Designing a minibinder for acetyltransferase YpeA

The target is the bacterial acetyltransferase YpeA.

Target sequence: MTTDFQPIQDDDVAQVVKLWHSCDLTRPWNPPGEDIAQLRAHPTAEILVARNANACVASVAVGYDGHRGWAYYVATDPAFRNRGLGRAAMRAAEGWLTVRGVAKIQLMVRESNAAVIGFYGGLGYKDSGVRVLQKWLSPERARLCAEGTNGH

Starting binder: SLAAIQRLATIFGLALKDLRRMASATGDPELSREAQRAYSRFYSDVIELFETLGGDLEALRKAVEESFREFEEQRERLLAKIRRKR

The predicted pose of the binder on its target:
Amino acid sequence: MTTDFQPIQDDDVAQVVKLWHSCDLTRPWNPPGEDIAQLRAHPTAEILVARNANACVASVAVGYDGHRGWAYYVATDPAFRNRGLGRAAMRAAEGWLTVRGVAKIQLMVRESNAAVIGFYGGLGYKDSGVRVLQKWLSPERARLCAEGTNGH
Amino acid sequence: SLAAIQRLATIFGLALKDLRRMASATGDPELSREAQRAYSRFYSDVIELFETLGGDLEALRKAVEESFREFEEQRERLLAKIRRKR
């Protein structure tokens, strides 16, 4: 069974923010509360959460942009490592996309993170051989990002 | 066909997610919880159907049609409640 994950509920939001923070997935230019609200409101996106008792121990944000599936915010509570939660999160995201007829799921990993690259490789993910290029369209977010990195 | 079943799952997923948004906008916490339960159950049910019946397209079609009929009835009931809160 791969139904350990469920769509995020109102009562999960604070715990998901805490989970993302503990996994170093939060940044000042991407406030997690806003991101959660936007993902929950978006018609073809969702945040899937696994719970242990009253705690959120894993998450994945999954979405379909009209062409490909994407995964973001793949988080597992460090205290629950080696229990297959990361694999279960990706299976949940893949299921969410498969039932909607999406043919491919994609995600981004820093090249320097060999452990995470190896993890996804073990799940059958392959390097696509492309560069991801970016440009800020919000000057305010660009300023926040520059201020956060200039502080050393 | 499998593509047709997948298109139905997409349409119902969108409809139930939009119902959740509309219920939340009423400010009524009971409506919000009811819409959230419907959406979460749809997620769990549809994935389970594909996992257990994905190799038998006729069985999957029948199970999906039955499940979506139940969700449509629930959706209509919730929409009626939401309209009364205007």

All structures and outcomes here are computed predictions, untested by experiment.

1. Problem: In the binder, Leu14 on helix 1 rests against target Pro43, while Val46 and Phe50 on helix 2 meet target Val99. What do L14Q, V46M and F50A do? Solution: The mutant is expected to be a weaker binder, so the starting design remains the baseline. Gln14 and Met46 keep those partners, but Ala50 only grazes target Gly95 and Val99. Lost hydrophobic packing may be the cost.

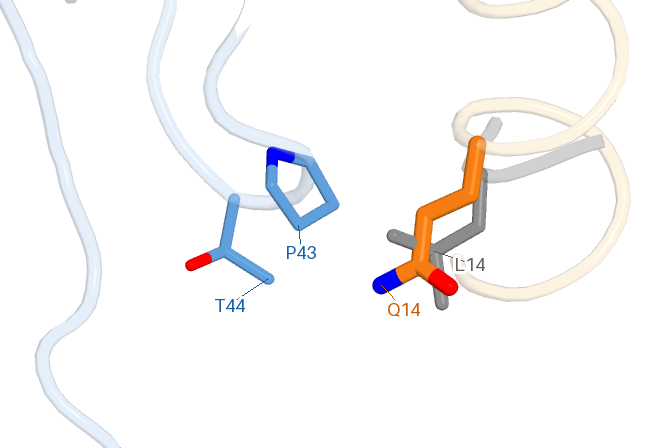
L14Q near target Pro43 and Thr44, with the old side chain gray, the new one orange and target residues blue. The close-ups each come from a single predicted structure, whose polar contacts are dashed; the description keeps to bonds found in a majority of the models.

2. Problem: Binder Lys17 hydrogen-bonds to the target backbone at Leu39, Arg40, His42 and Ala45, and forms a salt bridge with target Glu46. Binder Glu48 has no stable partner, and Phe50 touches target Val99. How do K17R, E48D and F50M fare? Solution: They are predicted to impair binding severely and are dropped. No reliable complex emerges. Arginine keeps the charge, but its broad tip may not fit where lysine's compact amine does.

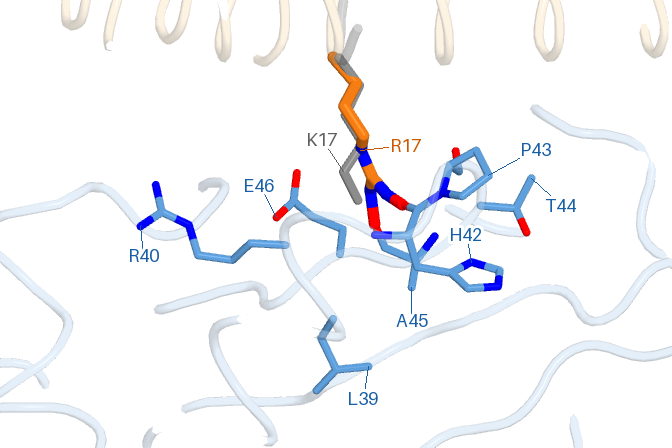
K17R beside target Leu39, Arg40, His42, Ala45 and Glu46.

3. Problem: Binder Arg20 bonds to the target's Arg40 backbone and Glu46, Tyr39 contacts target Pro7 and Glu46, and Ile47 lies against target Gly95 and Val99. What follows from R20D, Y39N and I47S? Solution: The set is computed to be highly unfavorable and is discarded. The binder's placement becomes uncertain, perhaps because a charge reverses just as two large side chains become small and polar.

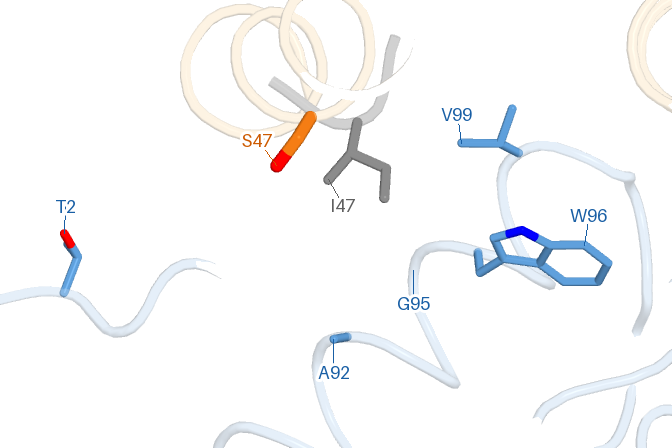
I47S near target Gly95, Trp96 and Val99.

4. Problem: Binder Leu14 touches target Pro43, Arg20 pairs with target Glu46 beside the positive Arg40, and Leu49 has no lasting target contact. What about L14Q, R20A and L49I? Solution: Predicted binding is essentially unchanged, and the baseline stays. Gln14 still meets Pro43, Ala20 loses contact, and binder Ser32 and Gln36 gain hydrogen bonds to target Asp10. These gains, with relief of charge repulsion, may offset the lost salt bridge.

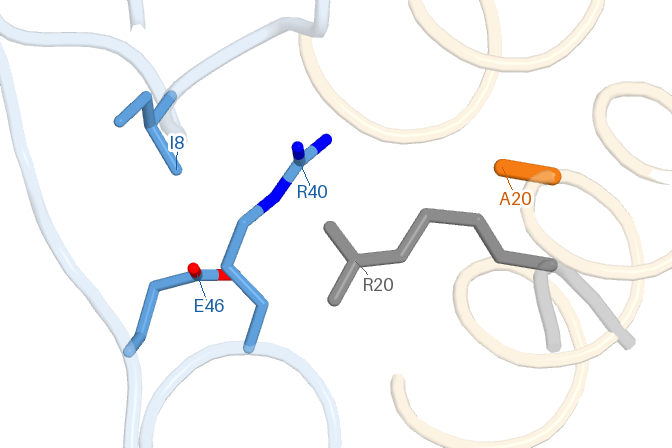
R20A near target Ile8, Arg40 and Glu46.

5. Problem: Neither binder Arg21 nor the loop residue Gly54 steadily touches the target. What is the effect of R21N and G54A? Solution: A weaker binder is expected, so neither is kept. Asn21 brushes target Arg40 and Ala41, and binder Arg20 loses its salt bridge to target Glu46. Alanine might also strain a loop that relies on glycine's flexibility.

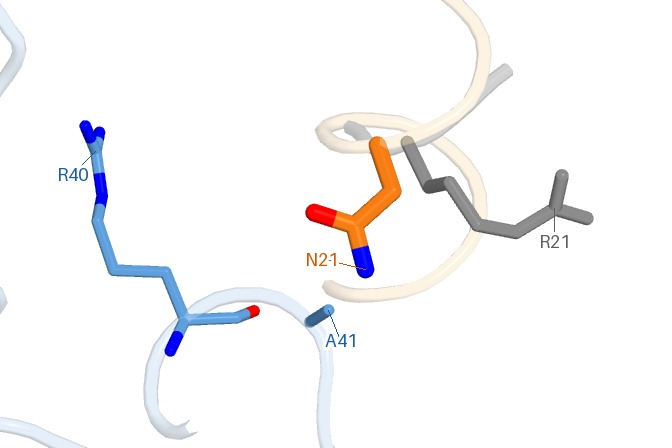
R21N beside target Arg40 and Ala41.

6. Problem: Binder Arg33, on helix 2, has no regular target partner. Does R33K matter? Solution: The mutation is computed to be neutral and is not adopted. Lys33 likewise stays clear of the target and preserves the charge.

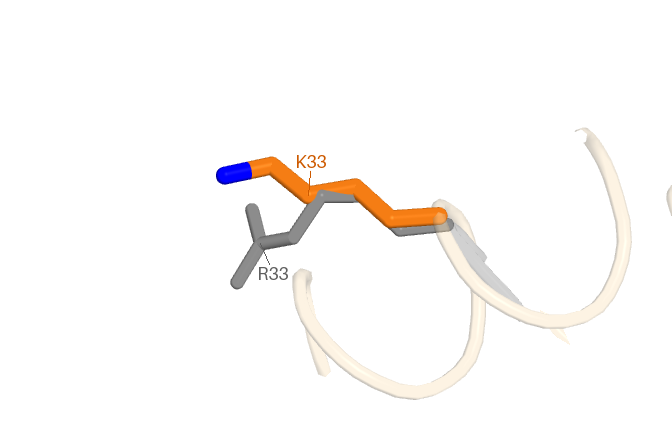
R33K, with no target residue close enough to draw.

7. Problem: Binder Thr10 hydrogen-bonds to the backbone of target Arg100, and Lys17 engages the target's Leu39–Glu46 stretch. What happens with T10E and K17E? Solution: The pair is predicted to impair binding greatly and is set aside. The model finds no dependable binding position. Glu17 is the likelier cause, since backbone carbonyls and Glu46 would repel a negative charge.

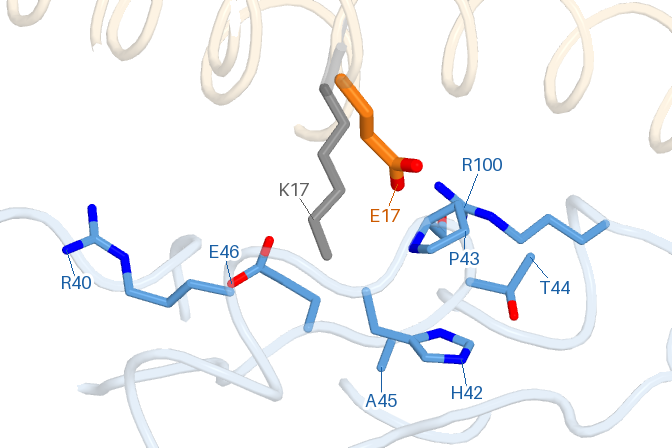
K17E laid onto the earlier design's pose, near target Arg40, His42, Ala45 and Glu46.

8. Problem: Binder Gly13 only skims target Arg100, and Gln74 on helix 3 has no steady target contact. What do G13L and Q74A bring? Solution: This mutant is expected to be a stronger binder and becomes the baseline. Leu13 now packs against Arg100, while Ala74 stays out of contact. Leucine probably fills a gap along the arginine's hydrocarbon stem, though both mutations could also stabilize their helices.

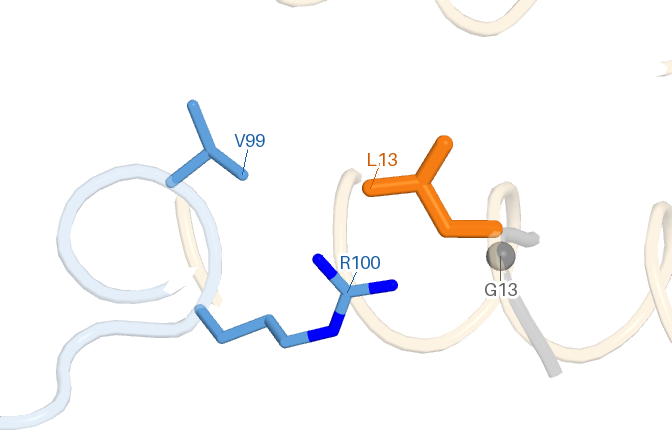
G13L beside target Val99 and Arg100.

9. Problem: Binder Thr10 now lightly touches target Val99 and Arg100, while Tyr39 packs against target Pro7 and Glu46 and hydrogen-bonds to the latter. How do T10R and Y39I compare? Solution: They are computed to be very unfavorable, leaving the baseline in place. No convincing complex forms. Isoleucine lacks tyrosine's ring and hydroxyl, and Arg10 could be repelled by target Arg100.

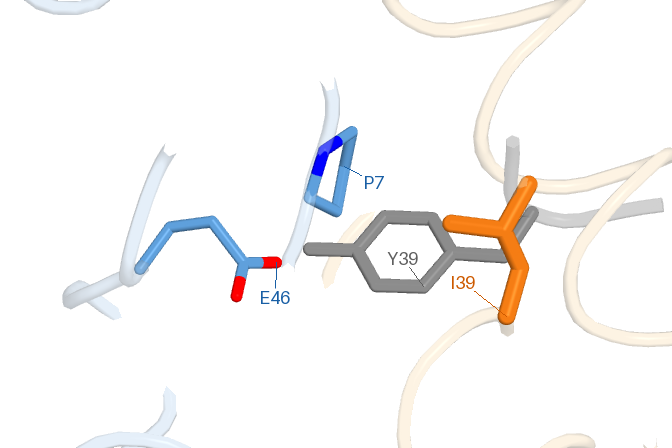
Y39I near target Pro7 and Glu46.

10. Problem: Binder Leu14 and Phe50 lean on target Pro43 and Val99, respectively. What comes of L14F and F50M? Solution: A much weaker binder is expected, and both are dropped. The docking is too uncertain to reveal contacts. Both positions remain hydrophobic, so shape may matter here.

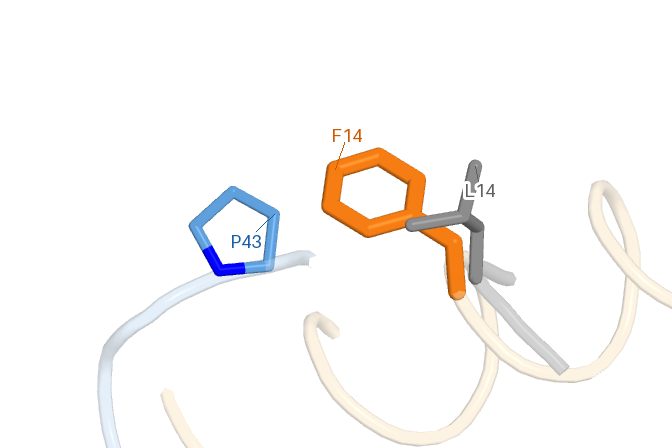
L14F beside target Pro43.

11. Problem: Binder Tyr43 sits against target Pro7, Leu48 and Trp96. What does Y43V do? Solution: It is predicted to improve binding and joins the baseline. Val43 retains only Pro7, but binder Ser40 also reaches that proline, and Ile47 moves from target Val99 to Gly95 and Trp96. The smaller side chain may let helix 2 settle differently.

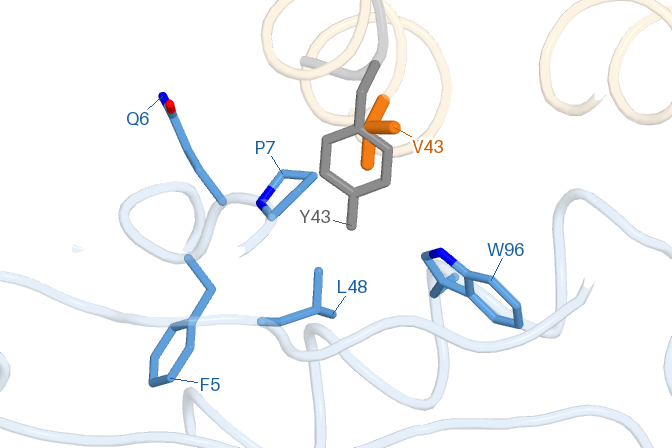
Y43V near target Pro7, Leu48 and Trp96.

12. Problem: Binder Arg21 has no stable target contact, and Val43 touches target Pro7. How does R21N with V43Y perform? Solution: The combination is computed to be favorable and gives a new baseline. Asn21 hydrogen-bonds to the target backbone at Arg40 and Ala41, and Tyr43 regains target Leu48 and Trp96, although binder Arg20 loses its salt bridge. Only Asn21 separates this design from mutant 8, so it earns the gain over that design. Mutant 5 may have suffered from G54A or from lacking Leu13.

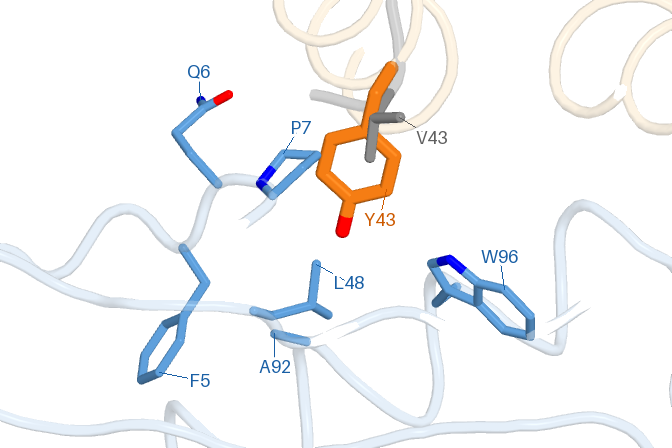
V43Y near target Pro7, Leu48 and Trp96.

13. Problem: Binder Ser24 and Arg33 make no consistent target contacts. What changes with S24R and R33K? Solution: Expected binding is about the same, and neither is carried forward. Lys33 remains out of contact. Arg24 forms a salt bridge with target Asp10 but also lies against target Arg40, so attraction and repulsion may cancel.

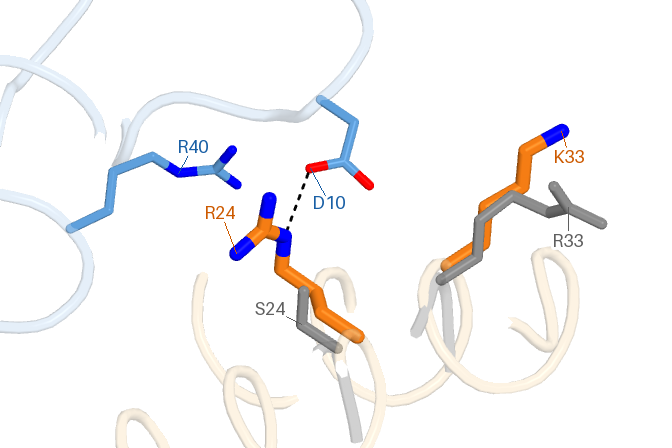
S24R and R33K, with target Asp10 and Arg40.

14. Problem: Binder Leu14 meets target Pro43, Arg20 sits near target Arg40, and Glu51 has no steady partner. What do L14S, R20H and E51F produce? Solution: They are predicted to impair binding sharply and are discarded. Ser14 and His20 make only glancing contacts, Phe51 finds no partner, and binder Val46 and Ile47 lose target Val99 and Gly95, respectively. New hydrogen bonds to target Gln9 and Asp10 apparently cannot make up for the lost packing.

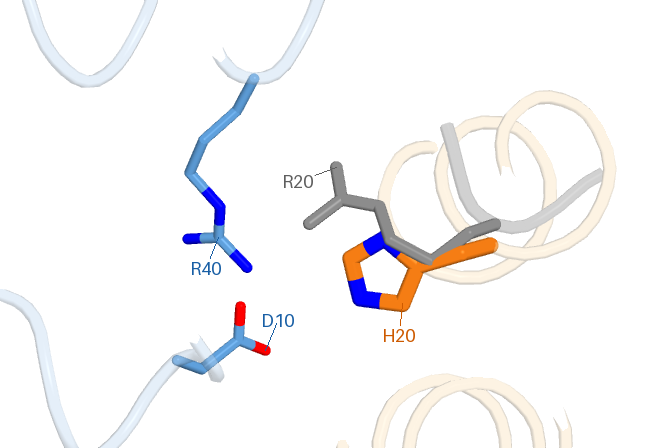
R20H near target Asp10 and Arg40.

15. Problem: Binder Arg37 and Gly54 both lack lasting target contacts. How do R37E and G54A play out? Solution: The result is computed to be strongly unfavorable, so the baseline holds. No trustworthy complex appears, which the contacts do not explain. Both mutants carrying G54A fare poorly, hinting that the loop needs glycine.

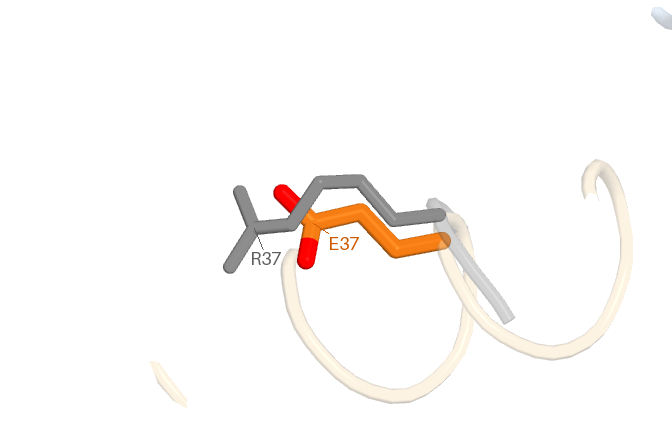
R37E, with no target residue close enough to draw.

16. Problem: Binder Ala9 grazes target Val99, Lys17 bonds to the target backbone around Arg40, and Tyr43 touches target Pro7, Leu48 and Trp96. What about A9R, K17R and Y43F? Solution: This mutant is expected to be a far weaker binder and is dropped. As in mutant 2, which shares K17R, the binder has no settled placement. That casts suspicion on Arg17, though Arg9 could also crowd Val99.

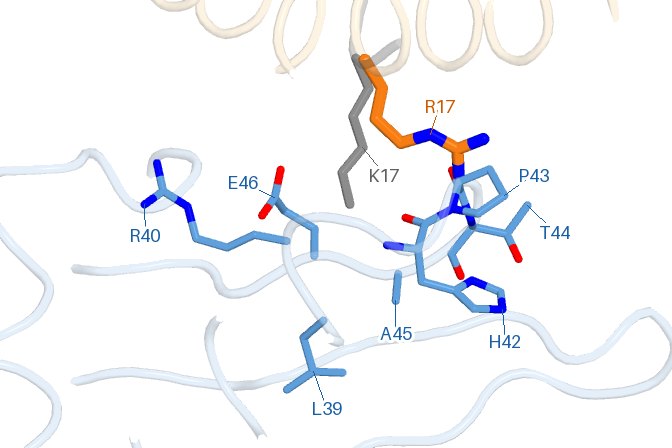
K17R laid onto the earlier design's pose, near target Leu39, Arg40, His42, Ala45 and Glu46.

17. Problem: Binder Arg20 lies near the like charge of target Arg40, Ser24 has no regular partner, and Gln36 rests on target Gln9. What results from R20A, S24R and Q36N? Solution: Together they are predicted to improve binding and become the baseline. Ala20 withdraws from contact, Arg24 packs against Arg40 despite their shared charge, and Asn36 makes a backbone hydrogen bond with Gln9. Binder Ser32 also bonds to target Asp10. Removing Arg20 may make Arg24 easier to accommodate, but no single mutation can take the credit.

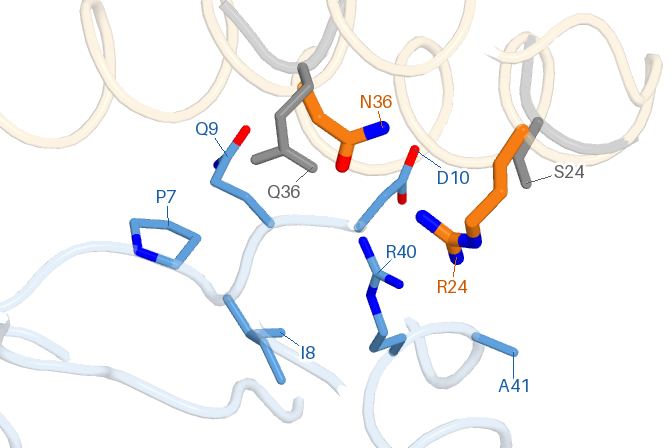
Q36N and S24R near target Gln9, Asp10 and Arg40.

Mutant 17 is the best design overall, carrying G13L, R20A, R21N, S24R, Q36N and Q74A. It has a confidently modelled interface and is expected to be a much stronger binder than the starting design.

Final binder: SLAAIQRLATIFLLALKDLANMARATGDPELSREANRAYSRFYSDVIELFETLGGDLEALRKAVEESFREFEEARERLLAKIRRKR

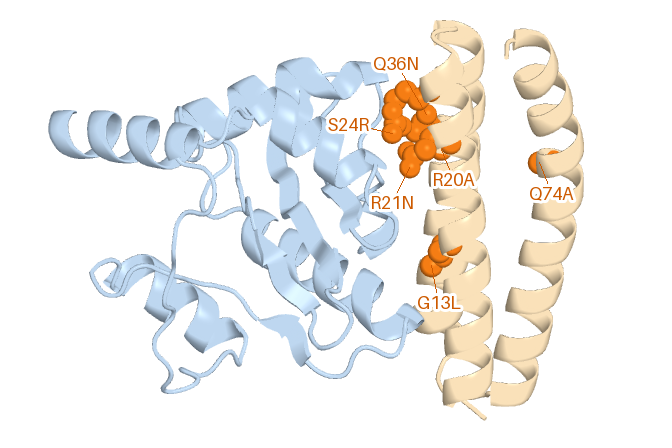
The final complex, with the target pale blue, the binder pale orange and side chains that differ from the start as orange spheres.

On binder helix 1, the predictions favor Lys17 and Asn21 for hydrogen bonds to the target backbone around Arg40, with Lys17 also pairing with target Glu46. They favor leucine at 13 against target Arg100 and retain Leu14 against target Pro43, along with Gln6 bonding to the backbone of target Thr98. Ala20 and Arg24 are favored in combination with Asn36.

On helix 2, the predictions favor keeping Tyr39 against target Pro7 and Glu46, and hydrophobic Ile47 and Phe50 against target Val99. Position 43 accepts tyrosine or valine, while polar Ser32, Asn36, Ser40 and Ser44 bond along the target's Gln6–Asp10 stretch.

The predictions argue against replacing binder Lys17 even with arginine, changing Tyr39, Phe50 or Gly54, or placing charges at position 10. These warnings all come from combined mutations, so each individual effect remains uncertain.